Mutations in a minibinder designed against the toxin RelE

The target was the bacterial addiction module toxin RelE, with the sequence: MAKQIKWSLKAKNERSEILKYWYERNGNKNYSRKLSQELRETVRYISEHNYLGISTDEENVRVAVCGYYMLFYEIKEEVVEILAIWDNRRNPQDLRKK

The starting binder was a 76-residue minibinder with the sequence: SRPLLSEEQLRQVLSNVAENYSADDVPREFMSFFRGYVADMESQAEFERFKELLREAFAGQPELLEKLLRAAEAAR

A model of the two together, with the target as the first chain:
Amino acid sequence: MAKQIKWSLKAKNERSEILKYWYERNGNKNYSRKLSQELRETVRYISEHNYLGISTDEENVRVAVCGYYMLFYEIKEEVVEILAIWDNRRNPQDLRKK
Amino acid sequence: SRPLLSEEQLRQVLSNVAENYSADDVPREFMSFFRGYVADMESQAEFERFKELLREAFAGQPELLEKLLRAAEAAR
């Protein structure tokens, strides 16, 4: 059964900064829209398949891969919460400096 | 179902950490993922290959490399 998806404030901010970065770098929204769609598809997949993500050392926290991004998520009773987005190519702190 | 990362994806994750962090500030999220990833390894051959990837990625960071190798041994 698919669980509801909830985005933490941290993850919402990280998503917004990532999409803004690509829009500003490319001067258009083509890649940022594609990335946004891929993130939504990944999130829907984990809502349906909660335990197929990569294990962490916390039992209910897993990682889904979307291109060069890793989505950390927590499996709760009725919700999957997206906790953070990690950029495998860039320092996350650099994304926040703007 | 295992491994969930290709070797290429794993190298990318490790290289990003090596470029951006030291032993003193490696993110807690990475360490959580790292320990879980090692704990899920099924064979000694897979574990030895993973340690080779660590040595490759962190060759320029001996203190962080030592921290990660110790954490990997502890997670086994």
């Amino acid at each position: 059964m698919a669980k509801q998806i909830k985005w933490s404030l941290k993850a919402k901010n990280e998503r917004s900064e990532i999409l803004k970065y690509w829009y500003e770098r490319n001067g258009n929204k083509n890649y940022s829209r594609k990335l946004s769609q891929e993130l939504r598809e990944t999130v829907r997949y984990i809502s349906e398949h909660n335990y197929l993500g990569i294990s962490t050392d916390e039992e209910n926290v897993r990682v889904a891969v979307c291109g060069y991004y890793m989505l950390f998520y927590e499996i709760k009773e009725e919700v999957v919460e997206i906790l953070a987005i990690w950029d495998n190519r860039r320092n996350p702190q650099d994304l926040r400096k703007k | 179902s295992r491994p969930l990362l290709s070797e290429e994806q794993l190298r990318q994750v490790l290289s990003n950490v090596a470029e951006n962090y030291s032993a003193d500030d490696v993110p807690r999220e990475f360490m959580s993922f790292f320990r879980g990833y090692v704990a899920d390894m099924e064979s000694q051959a897979e574990f030895e290959r993973f340690k080779e990837l660590l040595r490759e990625a962190f060759a320029g960071q001996p203190e962080l490399l030592e921290k990660l190798l110790r954490a990997a041994e502890a997670a086994r």

Every structure described here, and every gain, loss or lack of change, was estimated by computation rather than measured.

The first mutant carried Asn16Trp, in the binder's first helix. The starting design had no reliable predicted placement on the target, so no contacts could be assigned to Asn16. The mutant ranked worse than the start. It could not be placed reliably either, which left no structural explanation for the poor result with a large aromatic side chain.

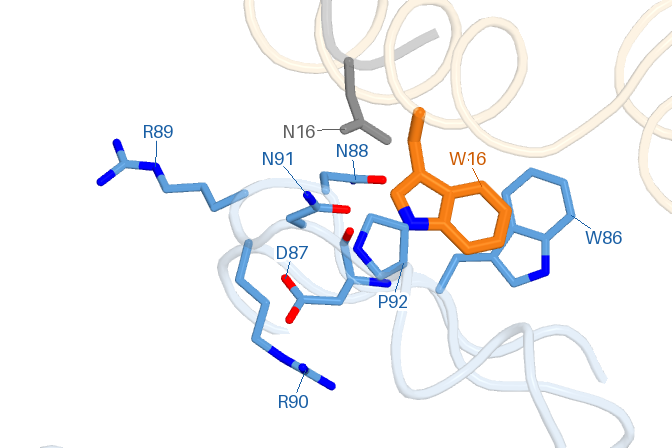
Asn16Trp is shown with target residues Trp86 through Pro92, with the old side chain in gray, the new one in orange and the target in blue. Only one of the repeated predictions is pictured each time, with dashes for its possible hydrogen bonds; the discussion ignores those that don't recur across predictions.

Tyr37Asn replaced an aromatic residue in the second helix of the starting design, again with no known partners on the target. The predicted effect was negative. The binding mode remained uncertain, so the loss could have arisen either at the interface or within the binder's own fold.

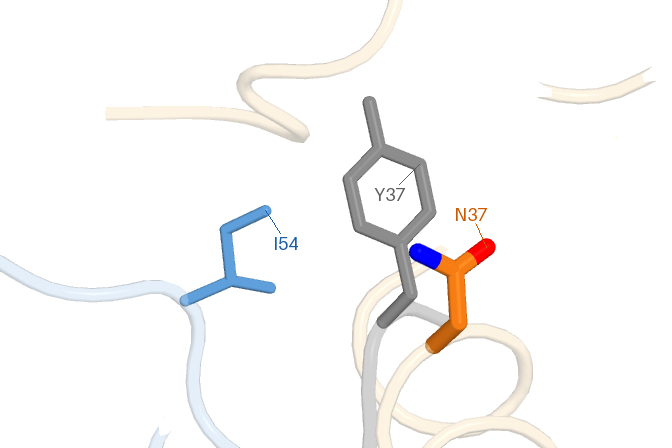
Tyr37Asn is shown beside target Ile54.

Asp40Ser removed a negative charge from the same helix, at another position whose contacts were undefined. This mutant ranked about level with the start and was not kept. With neither design settled on the target, the comparison said little about what position 40 might contribute in a well-defined complex.

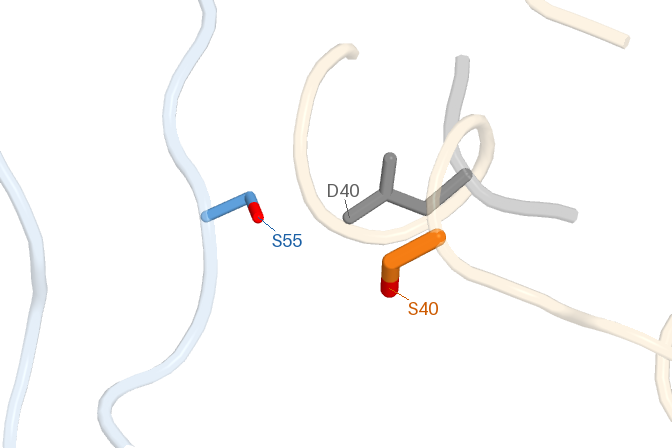
Asp40Ser is shown beside target Ser55.

Phe33Ala cut a second-helix ring, whose partners were likewise unknown, back to a methyl group. The mutant came out behind the starting design in the prediction and had no dependable binding mode. A loss of hydrophobic packing was a plausible cause, although no contacts were available to confirm it.

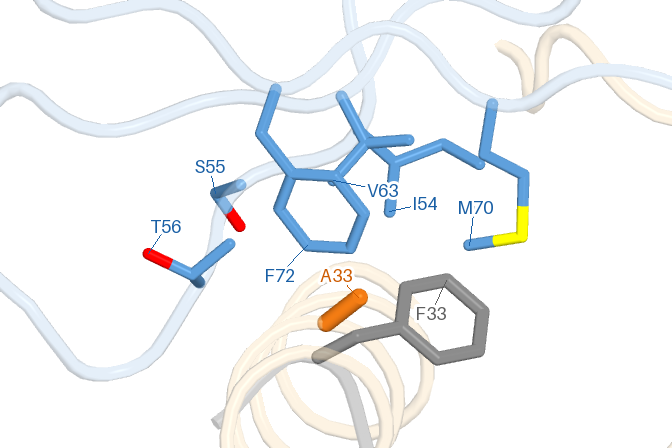
Phe33Ala is shown with target Ile54, Ser55, Thr56, Val63, Met70 and Phe72.

Asn16Lys returned to position 16 of the starting design, where the asparagine had no assignable contacts. This mutation was predicted to stabilize the complex, and the mutant became the best design so far. The binder now took up a defined position, with Lys16 lightly touching target Trp86, Asp87 and Asn91. A flexible, positively charged side chain may have suited the neighborhood of Asp87 better than either the short asparagine or the bulky tryptophan, although no salt bridge was seen.

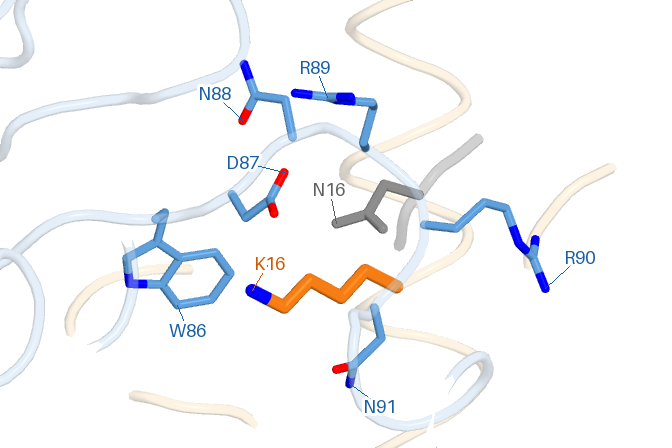
Asn16Lys is shown with target residues Trp86 through Asn91.

Asn20Ala was made on the Lys16 design, in which Asn20 of the first helix formed a hydrogen bond with target Asn91. The mutant was predicted to bind worse and was dropped. It no longer had a reliable placement. Alanine cannot form a side-chain hydrogen bond, and an interface that was still tentative may have depended on this one.

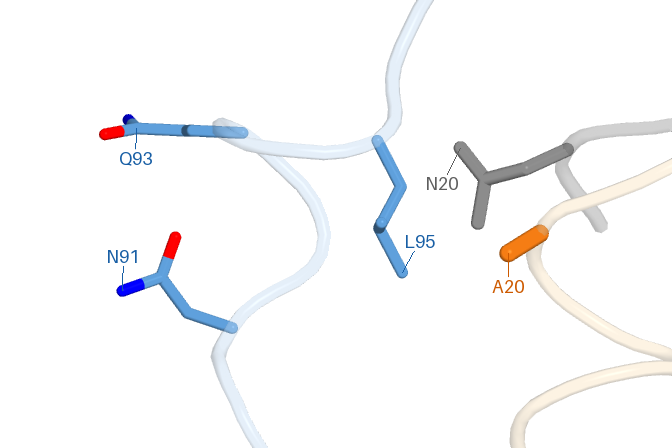
Asn20Ala is shown with target Asn91, Gln93 and Leu95.

Glu29Leu altered a second-helix residue that formed a salt bridge with target Lys10 and lay against target Phe72 and Trp86. It came out ahead in the prediction and was carried forward together with Lys16. Leu29 kept the contact with Phe72 but gave up the other two. Elsewhere, binder Ser32 gained a hydrogen bond to target Glu58, while binder Asn20 lost its bond to Asn91, which was therefore not indispensable. A nonpolar side chain probably suited the aromatic surface of the target's sheet better than a carboxylate, which is costly to shield from water, even with a lysine nearby.

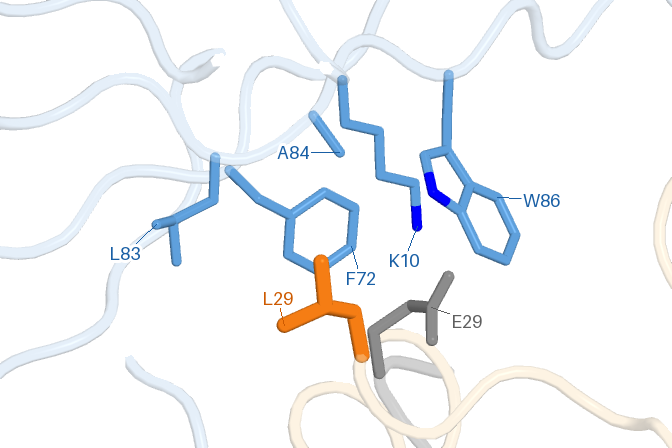
Glu29Leu is shown with target Lys10, Phe72, Leu83, Ala84 and Trp86.

The next mutant combined Pro3Asp + Glu19Phe + Phe30Leu. In the best design so far, Pro3 in the binder's N-terminal loop grazed target Leu52, Gly53 and Ile54, Glu19 in the first helix formed a salt bridge with target Arg90, and Phe30 in the second helix rested on target Trp86. The predicted effect was neutral, and none of the three mutations was kept. Asp3 remained in light contact with Leu52 and Ile54, Phe19 traded the salt bridge for packing against Asn91 and Gln93, and Leu30 still lay on Trp86. Binder Phe33 also gained a contact with target Val63. Each mutation may have been harmless, or gains and losses may have cancelled.

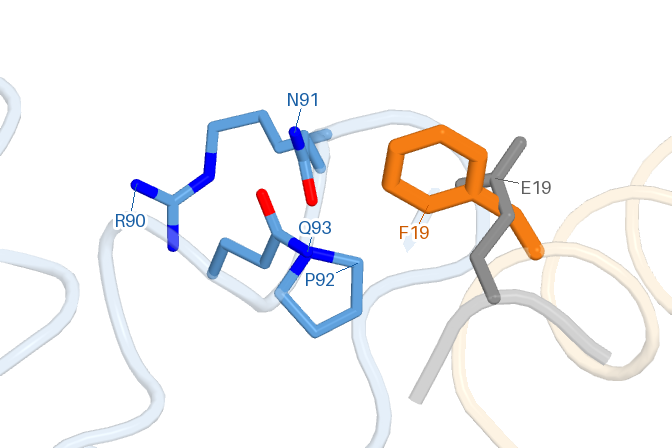
Glu19Phe is shown with target Arg90, Asn91, Pro92 and Gln93.

Phe33Ile changed a residue that, in the best design so far, sat against target Ile54, Met70 and Phe72. It was predicted to destabilize the complex strongly, and the binder lost its defined position. Isoleucine is hydrophobic, but it is shorter than phenylalanine, branches close to the backbone and has no flat face. Together with the earlier alanine result, this suggested that the patch required the reach and shape of the ring, and that nonpolar character alone was insufficient.

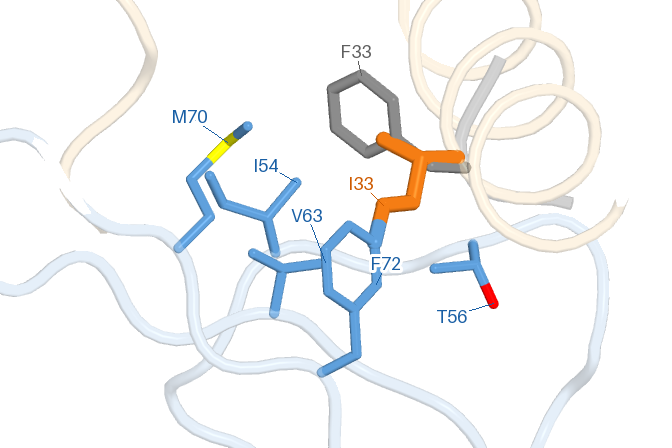
Phe33Ile is shown with target Ile54, Thr56, Val63, Met70 and Phe72.

Gln9Leu + Gln12Arg + Ser32Ala changed both helices at once. In the first helix, Gln9 made only slight contact with target Val65, and Gln12 lay against target Tyr68. In the second, Ser32 formed hydrogen bonds with target Asp57 and Glu58, packed against Glu58, and made a backbone-to-backbone hydrogen bond with Asp57. The triple mutant ranked far better and became the best design so far, with Lys16 and Leu29 retained.

Leu9 and Arg12 both packed against target Tyr68 and Asn88, and Arg12 formed hydrogen bonds to the backbone of Asn88 and Arg89. Ala32 lost the serine's side-chain hydrogen bonds but kept the backbone bond and the packing. Binder Glu8 gained packing and a hydrogen bond with Tyr68, whereas the salt bridge from binder Glu19 to target Arg90 disappeared. Leucine offers a nonpolar surface to a tyrosine ring, arginine can reach backbone carbonyls, and alanine favors a helix. Any of these could have helped, and this mutant did not separate their contributions.

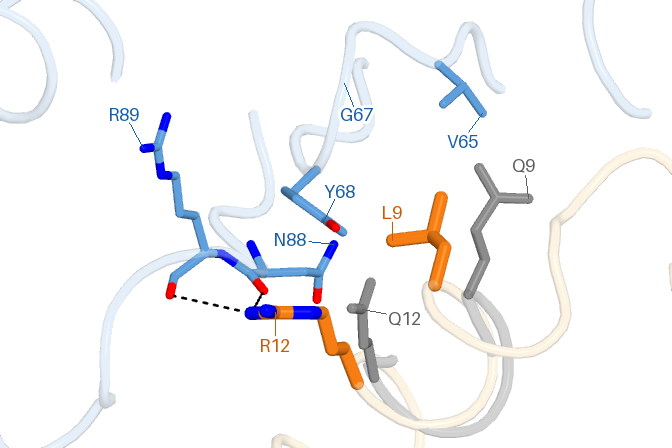
Gln12Arg and Gln9Leu are shown with target Val65, Gly67, Tyr68, Asn88 and Arg89.

Glu19Ala shortened a first-helix residue that by this point only brushed target Pro92. The predicted effect was strongly negative, and the mutant could not be placed with confidence. So slight a contact did not explain so large a loss.

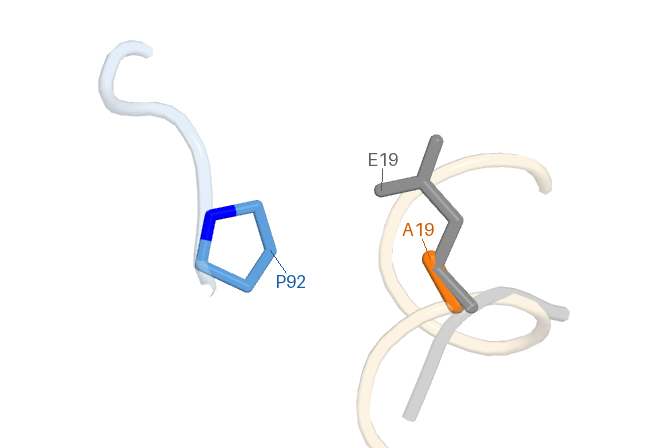
Glu19Ala is shown laid onto the earlier design's pose, beside target Pro92.

Leu4Ala trimmed a side chain in the binder's N-terminal loop that packed against target Ile54. The prediction was essentially unchanged, and the leucine was retained. Ala4 had no persistent contact with the target. The original contact therefore appeared to be dispensable, perhaps because the neighboring binder residue Leu5 also lay against Ile54.

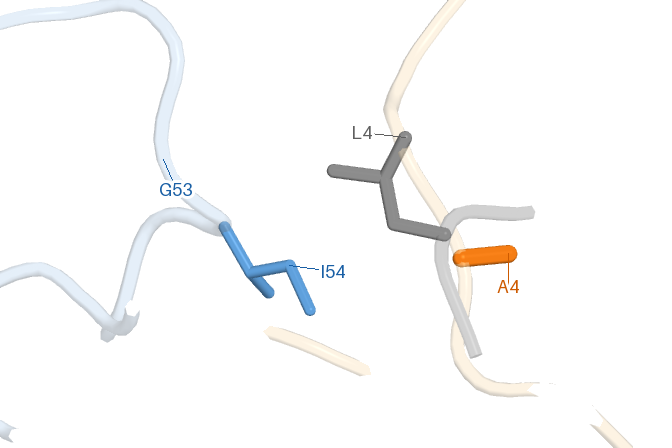
Leu4Ala is shown with target Gly53 and Ile54.

Tyr37Asn was then tested on the best design so far, where Tyr37 made marginal contact with target Ile54 and Ser55. The mutant was predicted to bind far worse and had no reliable binding mode. The direction matched the result in the starting design, but the sparse target contacts did not account for it. The ring may have supported the binder's own packing, and asparagine is also a poor helix former.

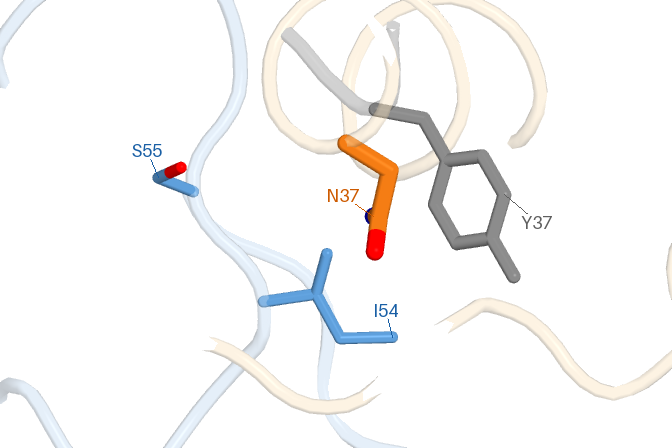
Tyr37Asn is shown laid onto the earlier design's pose, with target Ile54 and Ser55.

Glu19Asp kept the negative charge at position 19 while removing one methylene group from the side chain that brushed target Pro92. It fell far behind in the prediction, and the defined placement was lost. Charge alone was evidently not enough. Both short replacements had fared badly, whereas phenylalanine had been tolerated in an earlier design alongside two other mutations. Side-chain length may therefore have mattered, although the contacts did not show why.

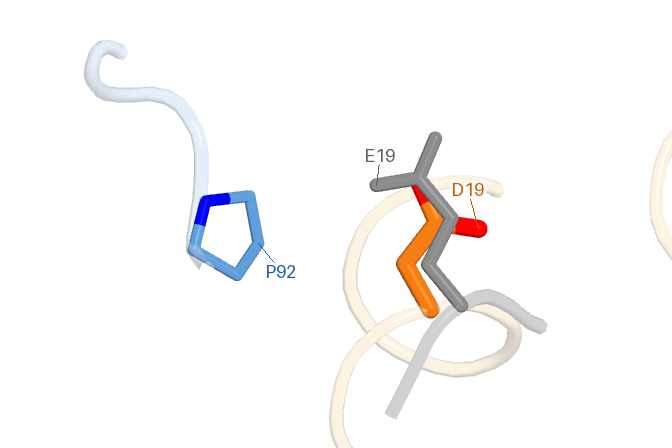
Glu19Asp is shown laid onto the earlier design's pose, beside target Pro92.

Arg12Glu reversed the charge of the first-helix residue that packed against target Tyr68 and Asn88 and bonded to the backbone of Asn88 and Arg89. The mutant ranked worse and was not adopted. Glu12 retained only the contact with Tyr68. Binder Glu8 lost its packing on Tyr68 and binder Leu9 lost its contact with Asn88, while binder Val13 picked up Asn88 and the salt bridge from Glu19 to target Arg90 returned. A carboxylate cannot donate hydrogen bonds to backbone carbonyls, which probably explained the loss. The result supported a contribution from Arg12, though it did not show how much of the triple mutant's gain was due to it.

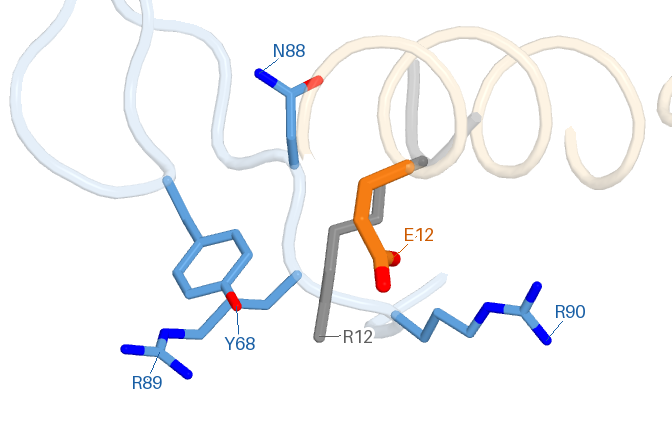
Arg12Glu is shown with target Tyr68, Asn88, Arg89 and Arg90.

Val17Phe enlarged a first-helix residue that lay against target Trp86. A large destabilization of the complex was predicted, and no dependable binding mode remained. Binder Pro27 and Phe30 also contacted this tryptophan, so there was probably too little room for another ring.

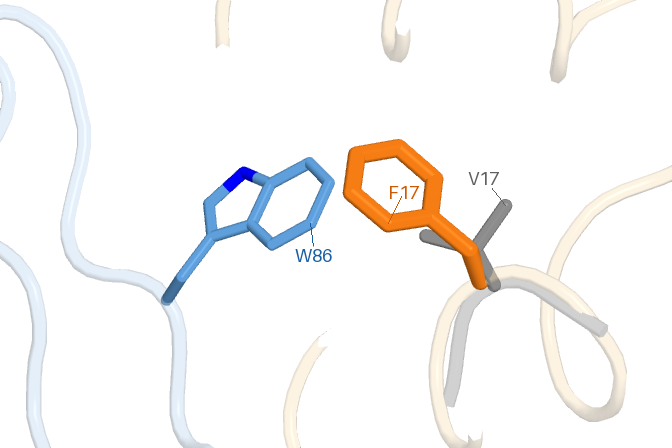
Val17Phe is shown laid onto the earlier design's pose, beside target Trp86.

Leu4Ala + Glu19Ala + Gln61Arg altered the loop residue that packed against target Ile54, the helix residue that brushed target Pro92, and a binder loop residue with no persistent target contact. The combination ranked far worse and could not be placed reliably. Glu19Ala had caused a large loss by itself and Leu4Ala had been neutral, so position 19 was the likeliest cause. The effect of Gln61Arg could not be isolated.

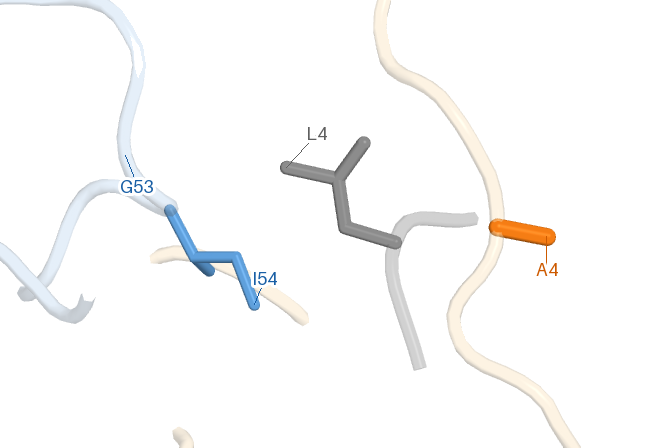
Leu4Ala is shown laid onto the earlier design's pose, with target Gly53 and Ile54.

The best design overall carried Gln9Leu + Gln12Arg + Asn16Lys + Glu29Leu + Ser32Ala. It ranked far better than the start and had a confidently predicted interface. Its sequence was: SRPLLSEELLRRVLSKVAENYSADDVPRLFMAFFRGYVADMESQAEFERFKELLREAFAGQPELLEKLLRAAEAAR

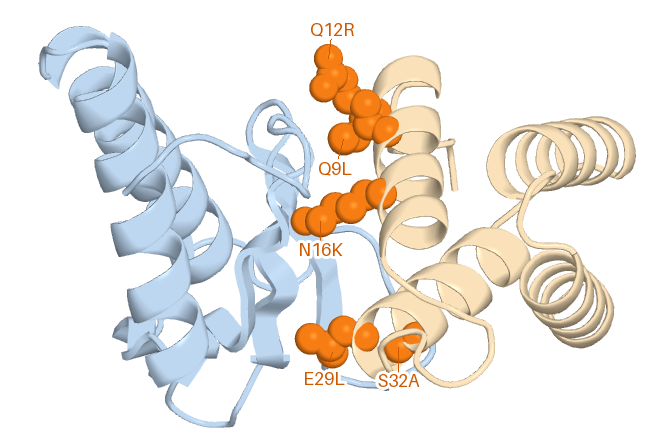
The whole final complex is shown with the target in pale blue, the binder in pale orange and the side chains that differ from the start as orange spheres.

On this target, the predictions favored a hydrophobic center with polar contacts on either side. At the center, binder Phe33 covered target Met70 and Phe72, Leu29 outperformed glutamate against Phe72, and Val17, Pro27 and Phe30 gathered around target Trp86. On one side, binder Glu8, Leu9 and Arg12 engaged target Tyr68, while the long, positively charged side chains of Arg12 and Lys16 bonded to the target backbone from Asp87 to Arg89. On the other, binder Arg28 and Arg35 formed salt bridges with target Glu58 and Asp57, respectively, Ala32 made a backbone bond with Asp57, and Asp40 bonded to target Ser55. The two arginines on that side were never varied, and Asp40 was tested only before the interface was defined.

The predictions thus favored an aromatic ring at binder position 33, a nonpolar residue at 29, a compact one at 17, and long hydrogen-bond donors at 12 and 16. They also favored keeping Glu19 and Tyr37 despite their slight target contacts, whereas Leu4 could be shortened without a clear cost. They disfavored alanine or isoleucine at 33, bulky rings at 16 or 17, a negative charge at 12, short side chains at 19 and asparagine at 37.